The target is the transcriptional repressor MprA.

Target sequence: MSLAREIKKKRPFDCPEQEAALNLRRTAGIVLEQHDRLFKRHGISSPLYNILRILRGNDGGLPCSEIGSQMVTRVPDTTRLIDRLERLGFVLRERGESDRRVVTVKITSAGLELLASLERPVMDLHKQSLGHLSESELADLNRLLTKARSASDDAAS

Starting minibinder: SFSGLSRAERRRVVEAALAVARDDDIPDDVSDANAGRLIFLAAGGHEAVQDFFARFVDRPEGPTDEDVEALFREVDANQ

In silico complex, binder last:
């Protein structure tokens, strides 16, 4: 079933780039809604989960600005999200040993336990969302999405 | 255990936990630790808590007092 049929479009798309852009928007919306429902059912949000994942991968901790740069999607106020996680006990802030002006954010043991509890549900969600695509189709999708983003970088230079 | 919380405190804990799930601001009042405990139960697979979040996280009117009290009865009974 094509996008035109799904949205009951009466007129042709203006160009193939328009159809592709609208397909990207619709597909991302469906996948993100599935992810948001999972996280909401587990009492957390997608951006907070992403921060915890980033911090687990960075054993020594990270400054707030670096956490923001590693997120899948840019969020407008990473500091507020980190404040929220700290208030809940999932992260903590520490001053650097060699430079006390440097403040790093680290995941707590409570945050690691939260991530461990979510591991299987999140894996199941990825399979539910995109598991009907073959390995080669996923590779093609990744390649095309990466290519789409790289053209914007070339234009900026 | 949540058994020492008043009815008003239990409502505030639920509202704080739902705000976290919605990626909304949490009020600066008490219950951050108790909201975290409720989140742990949901993340850990507690079905009553997960069902509560699934049912109410996107409802504009939110849970009633009866809904909140039923949740805490379930949570406290299964400790």
């Amino acid at each position: 079933m094509s996008l035109a049929r799904e949205i009951k479009k009466k007129r042709p798309f203006d160009c193939p780039e328009q159809e592709a852009a609208l397909n990207l928007r619709r597909t991302a919306g469906i996948v993100l809604e599935q992810h948001d429902r999972l996280f909401k059912r587990h009492g957390i949000s997608s951006p907070l989960y992403n921060i915890l994942r980033i911090l687990r991968g960075n054993d020594g901790g990270l400054p707030c600005s670096e956490i923001g740069s590693q997120m899948v999607t840019r969020v407008p106020d990473t500091t507020r999200l980190i404040d929220r996680l700290e208030r809940l006990g999932f992260v903590l802030r520490e001053r650097g040993e060699s430079d006390r002006r440097v403040v790093t954010v680290k995941i707590t043991s409570a945050g690691l336990e939260l991530l461990a509890s979510l591991e299987r549900p999140v894996m199941d969600l990825h399979k539910q969302s995109l598991g009907h695509l073959s390995e080669s189709e996923l590779a093609d999708l990744n390649r095309l999405l990466t290519k789409a983003r790289s053209a914007s970088d070339d234009a900026a230079s | 255990s949540f058994s020492g919380l008043s009815r008003a405190e239990r409502r505030r804990v639920v509202e704080a936990a739902l705000a976290v799930a919605r990626d909304d601001d949490i009020p600066d009042d008490v219950s951050d630790a108790n909201a975290g405990r409720l989140i742990f139960l949901a993340a850990g697979g507690h079905e009553a808590v997960q069902d509560f979040f699934a049912r109410f996280v996107d409802r504009p009117e939110g849970p009633t007092d009866e809904d909140v009290e039923a949740l805490f009865r379930e949570v406290d009974a299964n400790q």

Every structure and every effect on binding described here comes from computation, not from an experiment.

Gln50 to Phe, applied to the starting binder, yields a looser predicted binder. In helix 3, the glutamine lies against target Arg41 and His42 and hydrogen bonds to both. The phenylalanine candidate cannot be placed reliably on the target, so its contacts are unknown. Plausibly, a bulky ring that cannot replace those hydrogen bonds suits this polar spot poorly. The starting design remains the current lead.

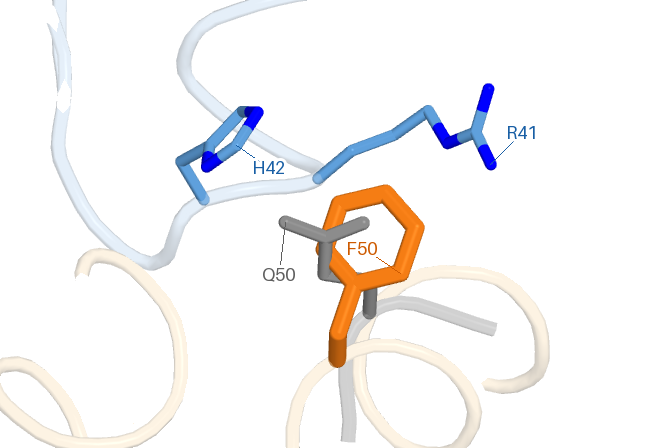
Binder Gln50 to Phe, with the old side chain in gray, the new one in orange, and target Arg41 and His42 in blue. Only one of the repeated predictions is pictured each time, with dashes for its possible hydrogen bonds; the text counts only contacts that most of the models share.

Gly36 to Ala, within helix 2 of the binder, favors predicted binding. Either residue only grazes target Leu88 and Phe90, so the contacts don't explain the gain. Alanine generally supports a helix better than glycine and may steady this one. This candidate becomes the current lead.

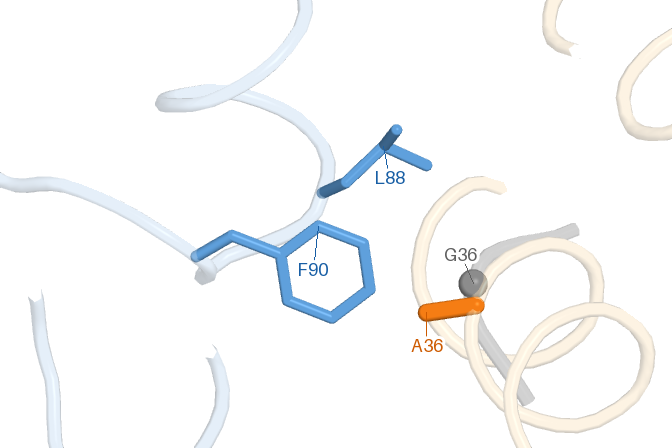
Binder Gly36 to Ala, beside target Leu88 and Phe90.

With Gln50 to Asn, modelled binding improves. The glutamine touches target Arg41 and His42 and, in the current lead, hydrogen bonds to His42. Asparagine, one carbon shorter, stays against Arg41 and bonds to its backbone instead, which may be a better geometric fit for the amide. Elsewhere, binder Ala43 gains contact with target Leu114, while binder Ile39 loses target Gly43. Asn50 is carried forward with Ala36.

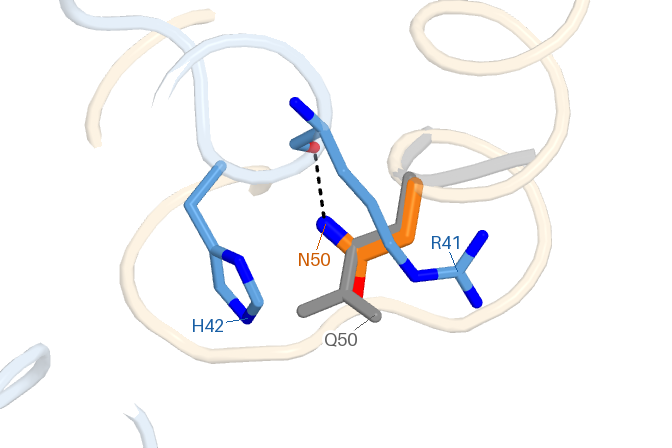
Binder Gln50 to Asn, beside target Arg41 and His42.

Were the binder to take on Ile39 to Lys, the expected result would be a large loss of binding. This helix 2 isoleucine rests on target Leu88 and Phe90, and the lysine candidate has no dependable bound arrangement. The likely cost is putting a charge, which prefers water, against a hydrophobic patch. Ile39 stays.

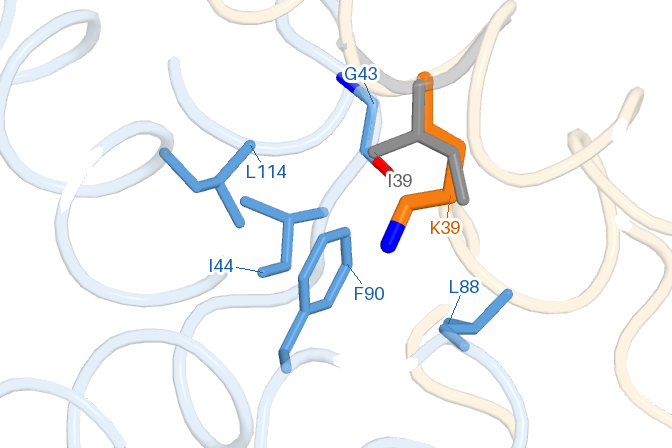
Binder Ile39 to Lys, overlaid on the earlier design's pose, with target Gly43, Ile44, Leu88, Phe90 and Leu114.

Next come Ile39 to Val and Asn50 to Ala together, and predicted affinity is much worse. Binder Val39 still reaches target Phe90 but no longer Leu88. Binder Ala50 still touches target Arg41 but has no amide to bond to its backbone. New backbone hydrogen bonds from binder Ala42 and Ala43 to target His42 apparently don't compensate. Either shortened side chain could be responsible, and neither is kept.

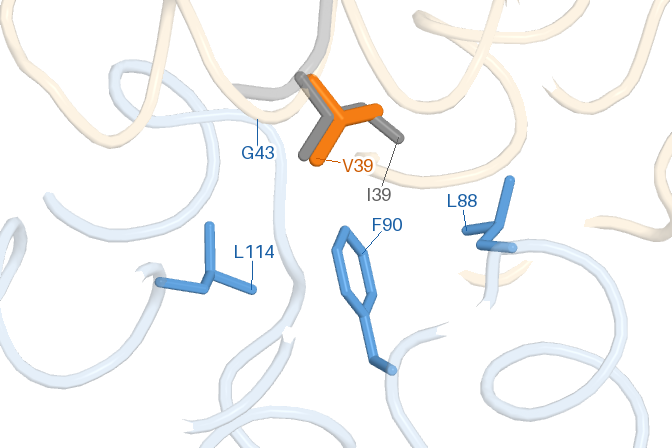
Binder Ile39 to Val, with target Gly43, Leu88, Phe90 and Leu114.

Asn50 to Glu, applied to the current lead, yields a far looser binder in the model. One might expect glutamate to pair with target Arg41, but it only brushes that residue and His42, and the hydrogen bond to the Arg41 backbone disappears. Binder Asp51 also loses its salt bridge to Arg41, and binder Ala43 loses its backbone bond with target His42 and its contact with Leu114. A longer, charged side chain seems to unsettle the whole neighborhood, so Asn50 stays.

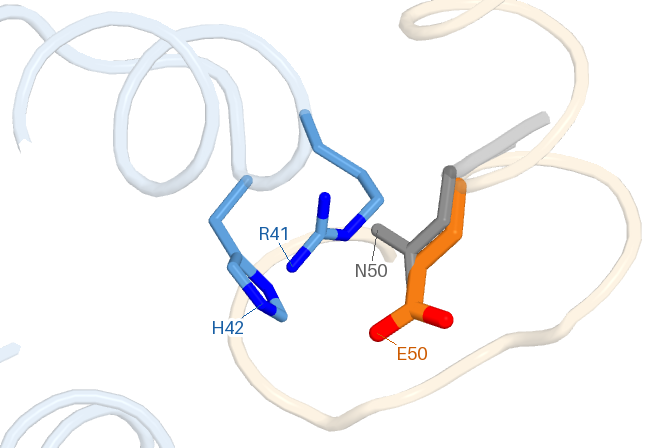
Binder Asn50 to Glu, beside target Arg41 and His42.

Asp51 to Trp and Val57 to Gln, in binder helix 3 and the loop after it, together strongly disfavor predicted binding. In the current lead, the aspartate forms a salt bridge with target Arg41 and the valine leans on target Lys40. No trustworthy complex emerges for this candidate. Removing the charge pair or making the valine's position polar could each hurt, but their effects can't be separated. Both mutations are dropped.

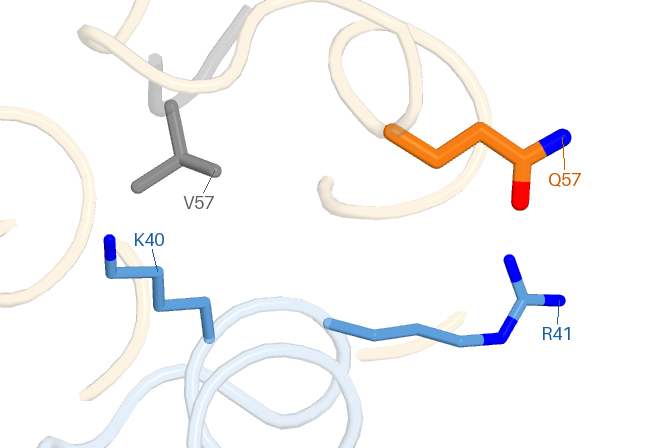
Binder Val57 to Gln, overlaid on the earlier design's pose, with target Lys40 and Arg41.

With Ile26 to Gln, computed binding weakens sharply. This binder loop residue nestles against target Arg84, Arg87 and Leu88, with a backbone hydrogen bond to Arg87. The model cannot settle on a placement for the glutamine candidate. Arginine has a hydrocarbon stretch below its charged tip, and isoleucine probably covers those stretches and the leucine better than a polar amide can. Ile26 is retained.

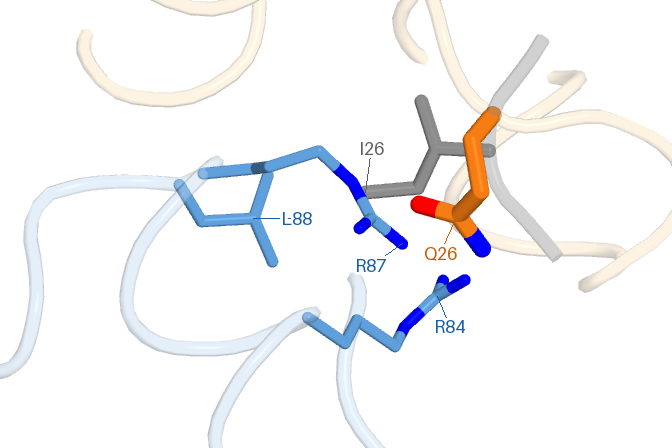
Binder Ile26 to Gln, among target Arg84, Arg87 and Leu88.

Were the binder to take on Ala43 to Lys, the prediction would be a steep loss of binding. The helix 2 alanine sits against target Leu114 and Leu118, and its backbone hydrogen bonds to the backbone of target His42. How the lysine candidate would sit is uncertain, but such a close approach probably leaves little room for a long, charged side chain. The current lead is unchanged.

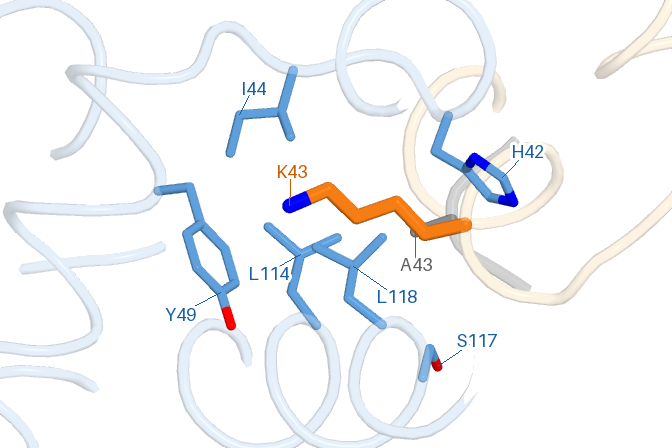
Binder Ala43 to Lys, overlaid on the earlier design's pose, with target His42, Ile44, Tyr49, Leu114, Ser117 and Leu118.

The next candidate pairs Val20 to Leu with Asn50 to Ala, and predicted affinity falls a long way. Binder Val20, in helix 1, normally contacts target Leu88, while binder Asn50 bonds to the backbone of target Arg41. There is no reliable structure of the new complex. Leucine may crowd its site, and alanine cannot make the side-chain hydrogen bond, but neither is tested alone here. Both are discarded.

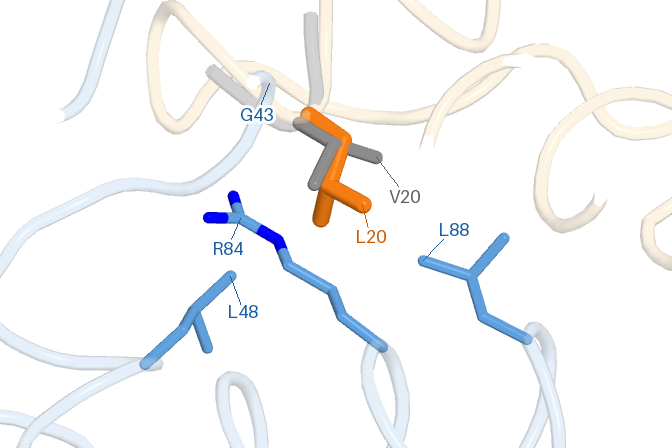
Binder Val20 to Leu, with target Gly43, Leu48, Arg84 and Leu88.

Asn50 to Leu yields a binder predicted to be looser than the current lead. Leucine is close to asparagine in shape and touches target Arg41 and His42, but it cannot hydrogen bond to the Arg41 backbone. Binder Asp51 also loses its salt bridge to Arg41, and binder Asp58 no longer rests against target Lys40. This suggests that the amide matters as well as the size, and Asn50 is kept.

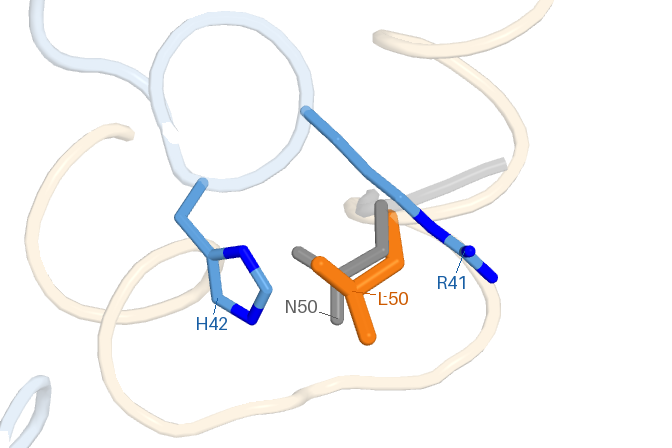
Binder Asn50 to Leu, beside target Arg41 and His42.

Asp23 to Tyr, in the binder loop after helix 1, combined with Ala36 to Met, heavily disfavors modelled binding. In the current lead, Asp23 touches and hydrogen bonds to target Ser45, and engages target Arg84 through a salt bridge and a backbone hydrogen bond. Binder Ala36 now rests on target Leu88. The candidate finds no convincing position on the target. Lost charge pairing and crowding by methionine are both plausible causes, and neither mutation goes forward.

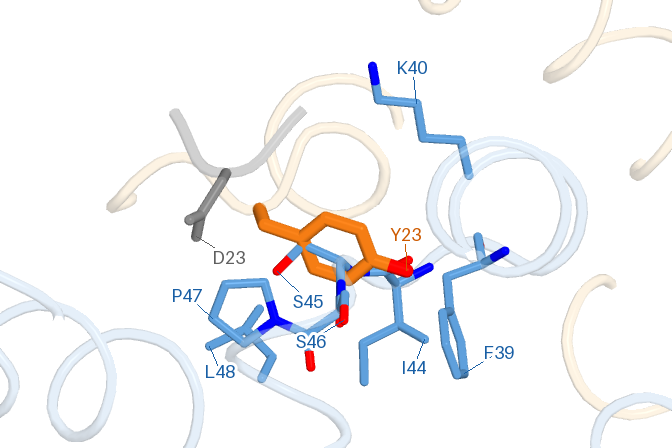
Binder Asp23 to Tyr, overlaid on the earlier design's pose, with target residues including Lys40, Ser45, Pro47 and Leu48.

With Phe40 to Ile and Gly44 to Ala, both in binder helix 2, predicted binding improves. The phenylalanine spreads over target Phe90, Ala110, Glu113 and Leu114, whereas isoleucine keeps only Phe90. Binder position 44 just skims target Ser117 before and after, and binder Ala42 gains a backbone hydrogen bond to target His42. A smaller footprint is no obvious reason for a gain. The helix may be steadier or better seated, but neither mutation can take the credit alone. Both enter the current lead.

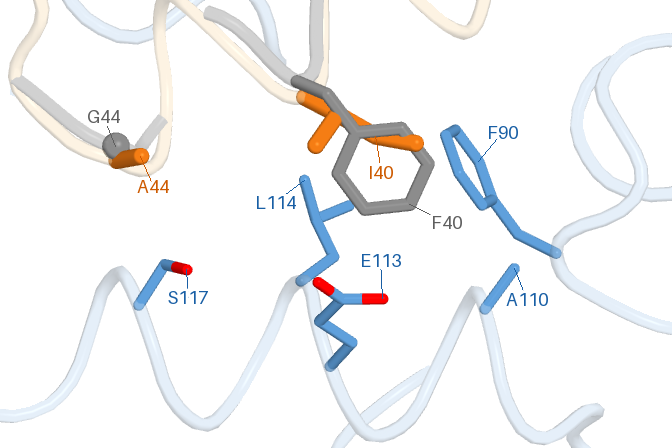
Binder Phe40 to Ile and Gly44 to Ala, with target Phe90, Ala110, Glu113, Leu114 and Ser117.

Were the binder to take on Ala36 to Ile, the computed result would be a major loss of binding. Locally it looks attractive, since alanine touches target Leu88 and isoleucine adds Phe90. However, binder Ile39 and Ile40 both lose their contact with Phe90. The branched side chain probably acts as a wedge, gaining its own contact at its neighbors' expense. Ala36 stays.

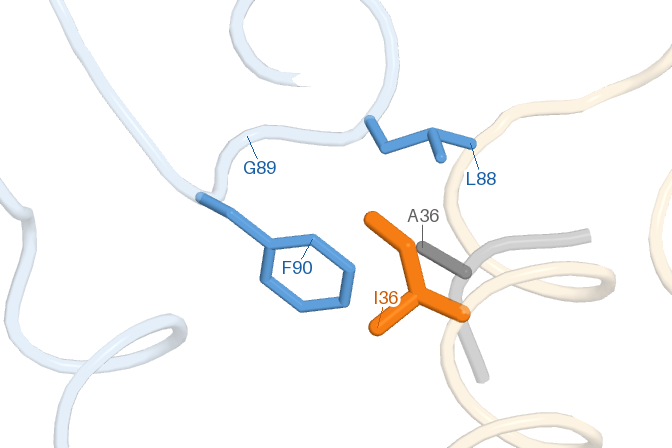
Binder Ala36 to Ile, beside target Leu88, Gly89 and Phe90.

Next are Ala21 to Asp and Asp24 to Glu, and expected affinity worsens greatly. Binder position 21, in helix 1, shifts from target Gly43 to Ser45. In the loop, binder Asp24 has a backbone hydrogen bond to target Arg84, while glutamate only grazes target Arg80. Binder Val20 loses target Leu88, and binder Asp23 loses both Ser45 and its Arg84 salt bridge. Binder Ala16, Ala36 and Ile39 pick up contacts with target Arg84, Phe90 and Gly43, respectively. The region appears to shift unfavorably, through either mutation or both, and the pair is dropped.

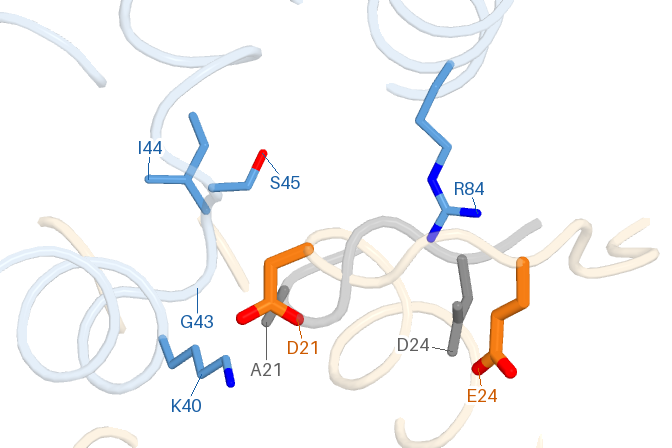
Binder Ala21 to Asp and Asp24 to Glu, with target Lys40, Gly43, Ile44, Ser45 and Arg84.

Ala42 to Ile, applied to binder helix 2, yields a much looser predicted binder. Isoleucine still touches target His42, but the backbone hydrogen bonds from binder positions 42 and 43 to that histidine are gone. Binder Asp23 gains a hydrogen bond to target Ser45, and binder Ala36 and Ile40 reach target Phe90 and Glu113, respectively, without making up the difference. The added bulk likely holds the helix away from His42, so Ala42 remains.

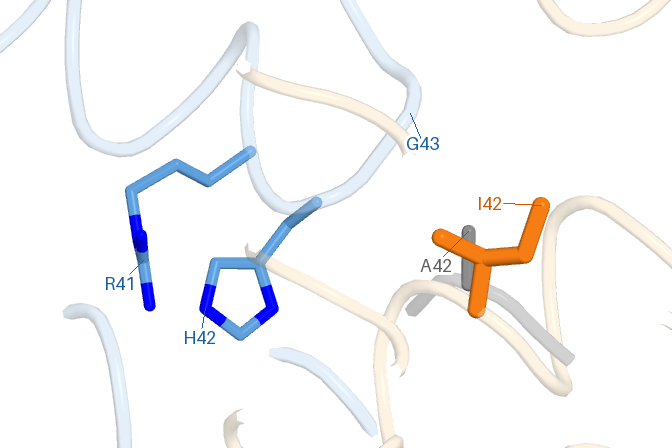
Binder Ala42 to Ile, beside target Arg41, His42 and Gly43.

Phe53 to Val, within binder helix 3, disfavors binding in the model. The ring lies against target Arg41 and Gly43, whereas valine scarcely reaches target Lys40 and Arg41. Binder Asp23 gains a hydrogen bond to target Ser45, but valine seems too short to replace the surface the ring covers. Phe53 is kept.

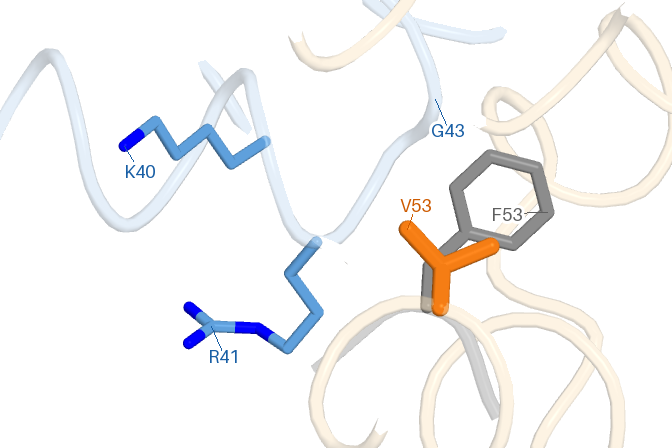
Binder Phe53 to Val, beside target Lys40, Arg41 and Gly43.

With Asp23 to Tyr on its own, predicted binding weakens severely. Tyrosine keeps the aspartate's contact with target Ser45 and adds target Pro47 and Leu81, but gives up the salt bridge to target Arg84. The charge pair appears to be worth more than the added hydrophobic contact. This mutation could also account for the earlier result with Ala36 to Met, though that doesn't clear the methionine. Asp23 stays.

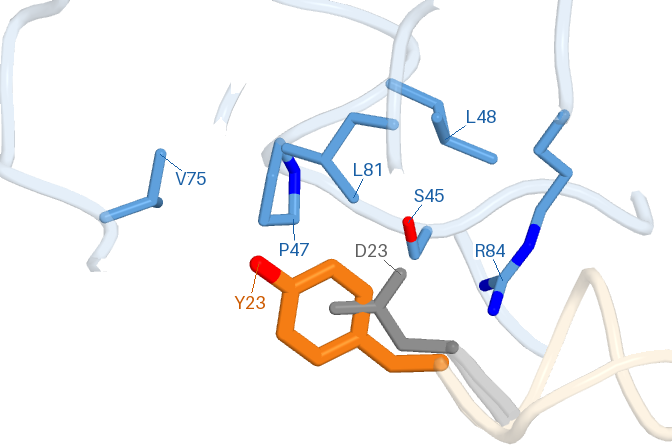
Binder Asp23 to Tyr, with target Ser45, Pro47, Leu48, Val75, Leu81 and Arg84.

The best design overall carries Gly36 to Ala, Phe40 to Ile, Gly44 to Ala and Gln50 to Asn. It is predicted to bind far better than the start, and its interface is modelled with confidence.

Final sequence: SFSGLSRAERRRVVEAALAVARDDDIPDDVSDANAARLIILAAAGHEAVNDFFARFVDRPEGPTDEDVEALFREVDANQ

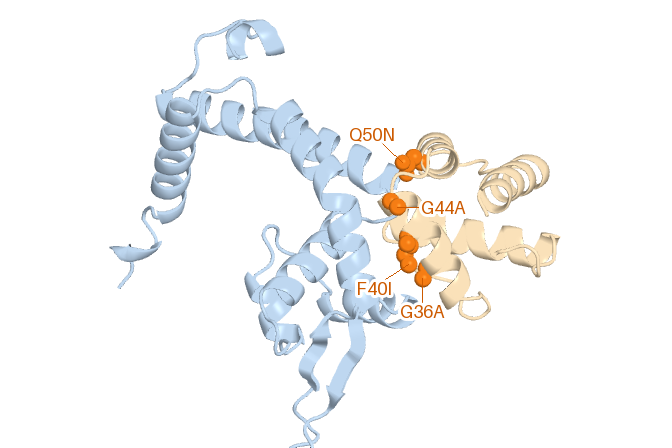
The whole final complex, with the target in pale blue, the binder in pale orange, and side chains that differ from the start as orange spheres.

Against MprA, the predictions favor an acidic binder loop facing target Arg80, Arg84 and Arg87. Binder Asp23 has the most direct support, while Asp25, Asp28 and nearby Asp32 form modelled salt bridges that no mutation tests. Among these charges, binder position 26 does better as hydrophobic isoleucine than as glutamine.

Along binder helix 2, they favor hydrophobic side chains at 39 and 40 over the target's Leu88 and Phe90 patch, and alanine at 36, 42 and 43, where the fit looks close and the backbone bonds to target His42. In binder helix 3, they favor a short amide at 50 for the backbone of target Arg41, and phenylalanine over valine at 53. Binder Asp51 and Asp58 pair with target Arg41 and Lys40.

The changes to avoid, on these predictions, are lysine against the target's hydrophobic surface, bulk at the binder's close-fitting alanines, and extra contact bought at the cost of a salt bridge or backbone hydrogen bond.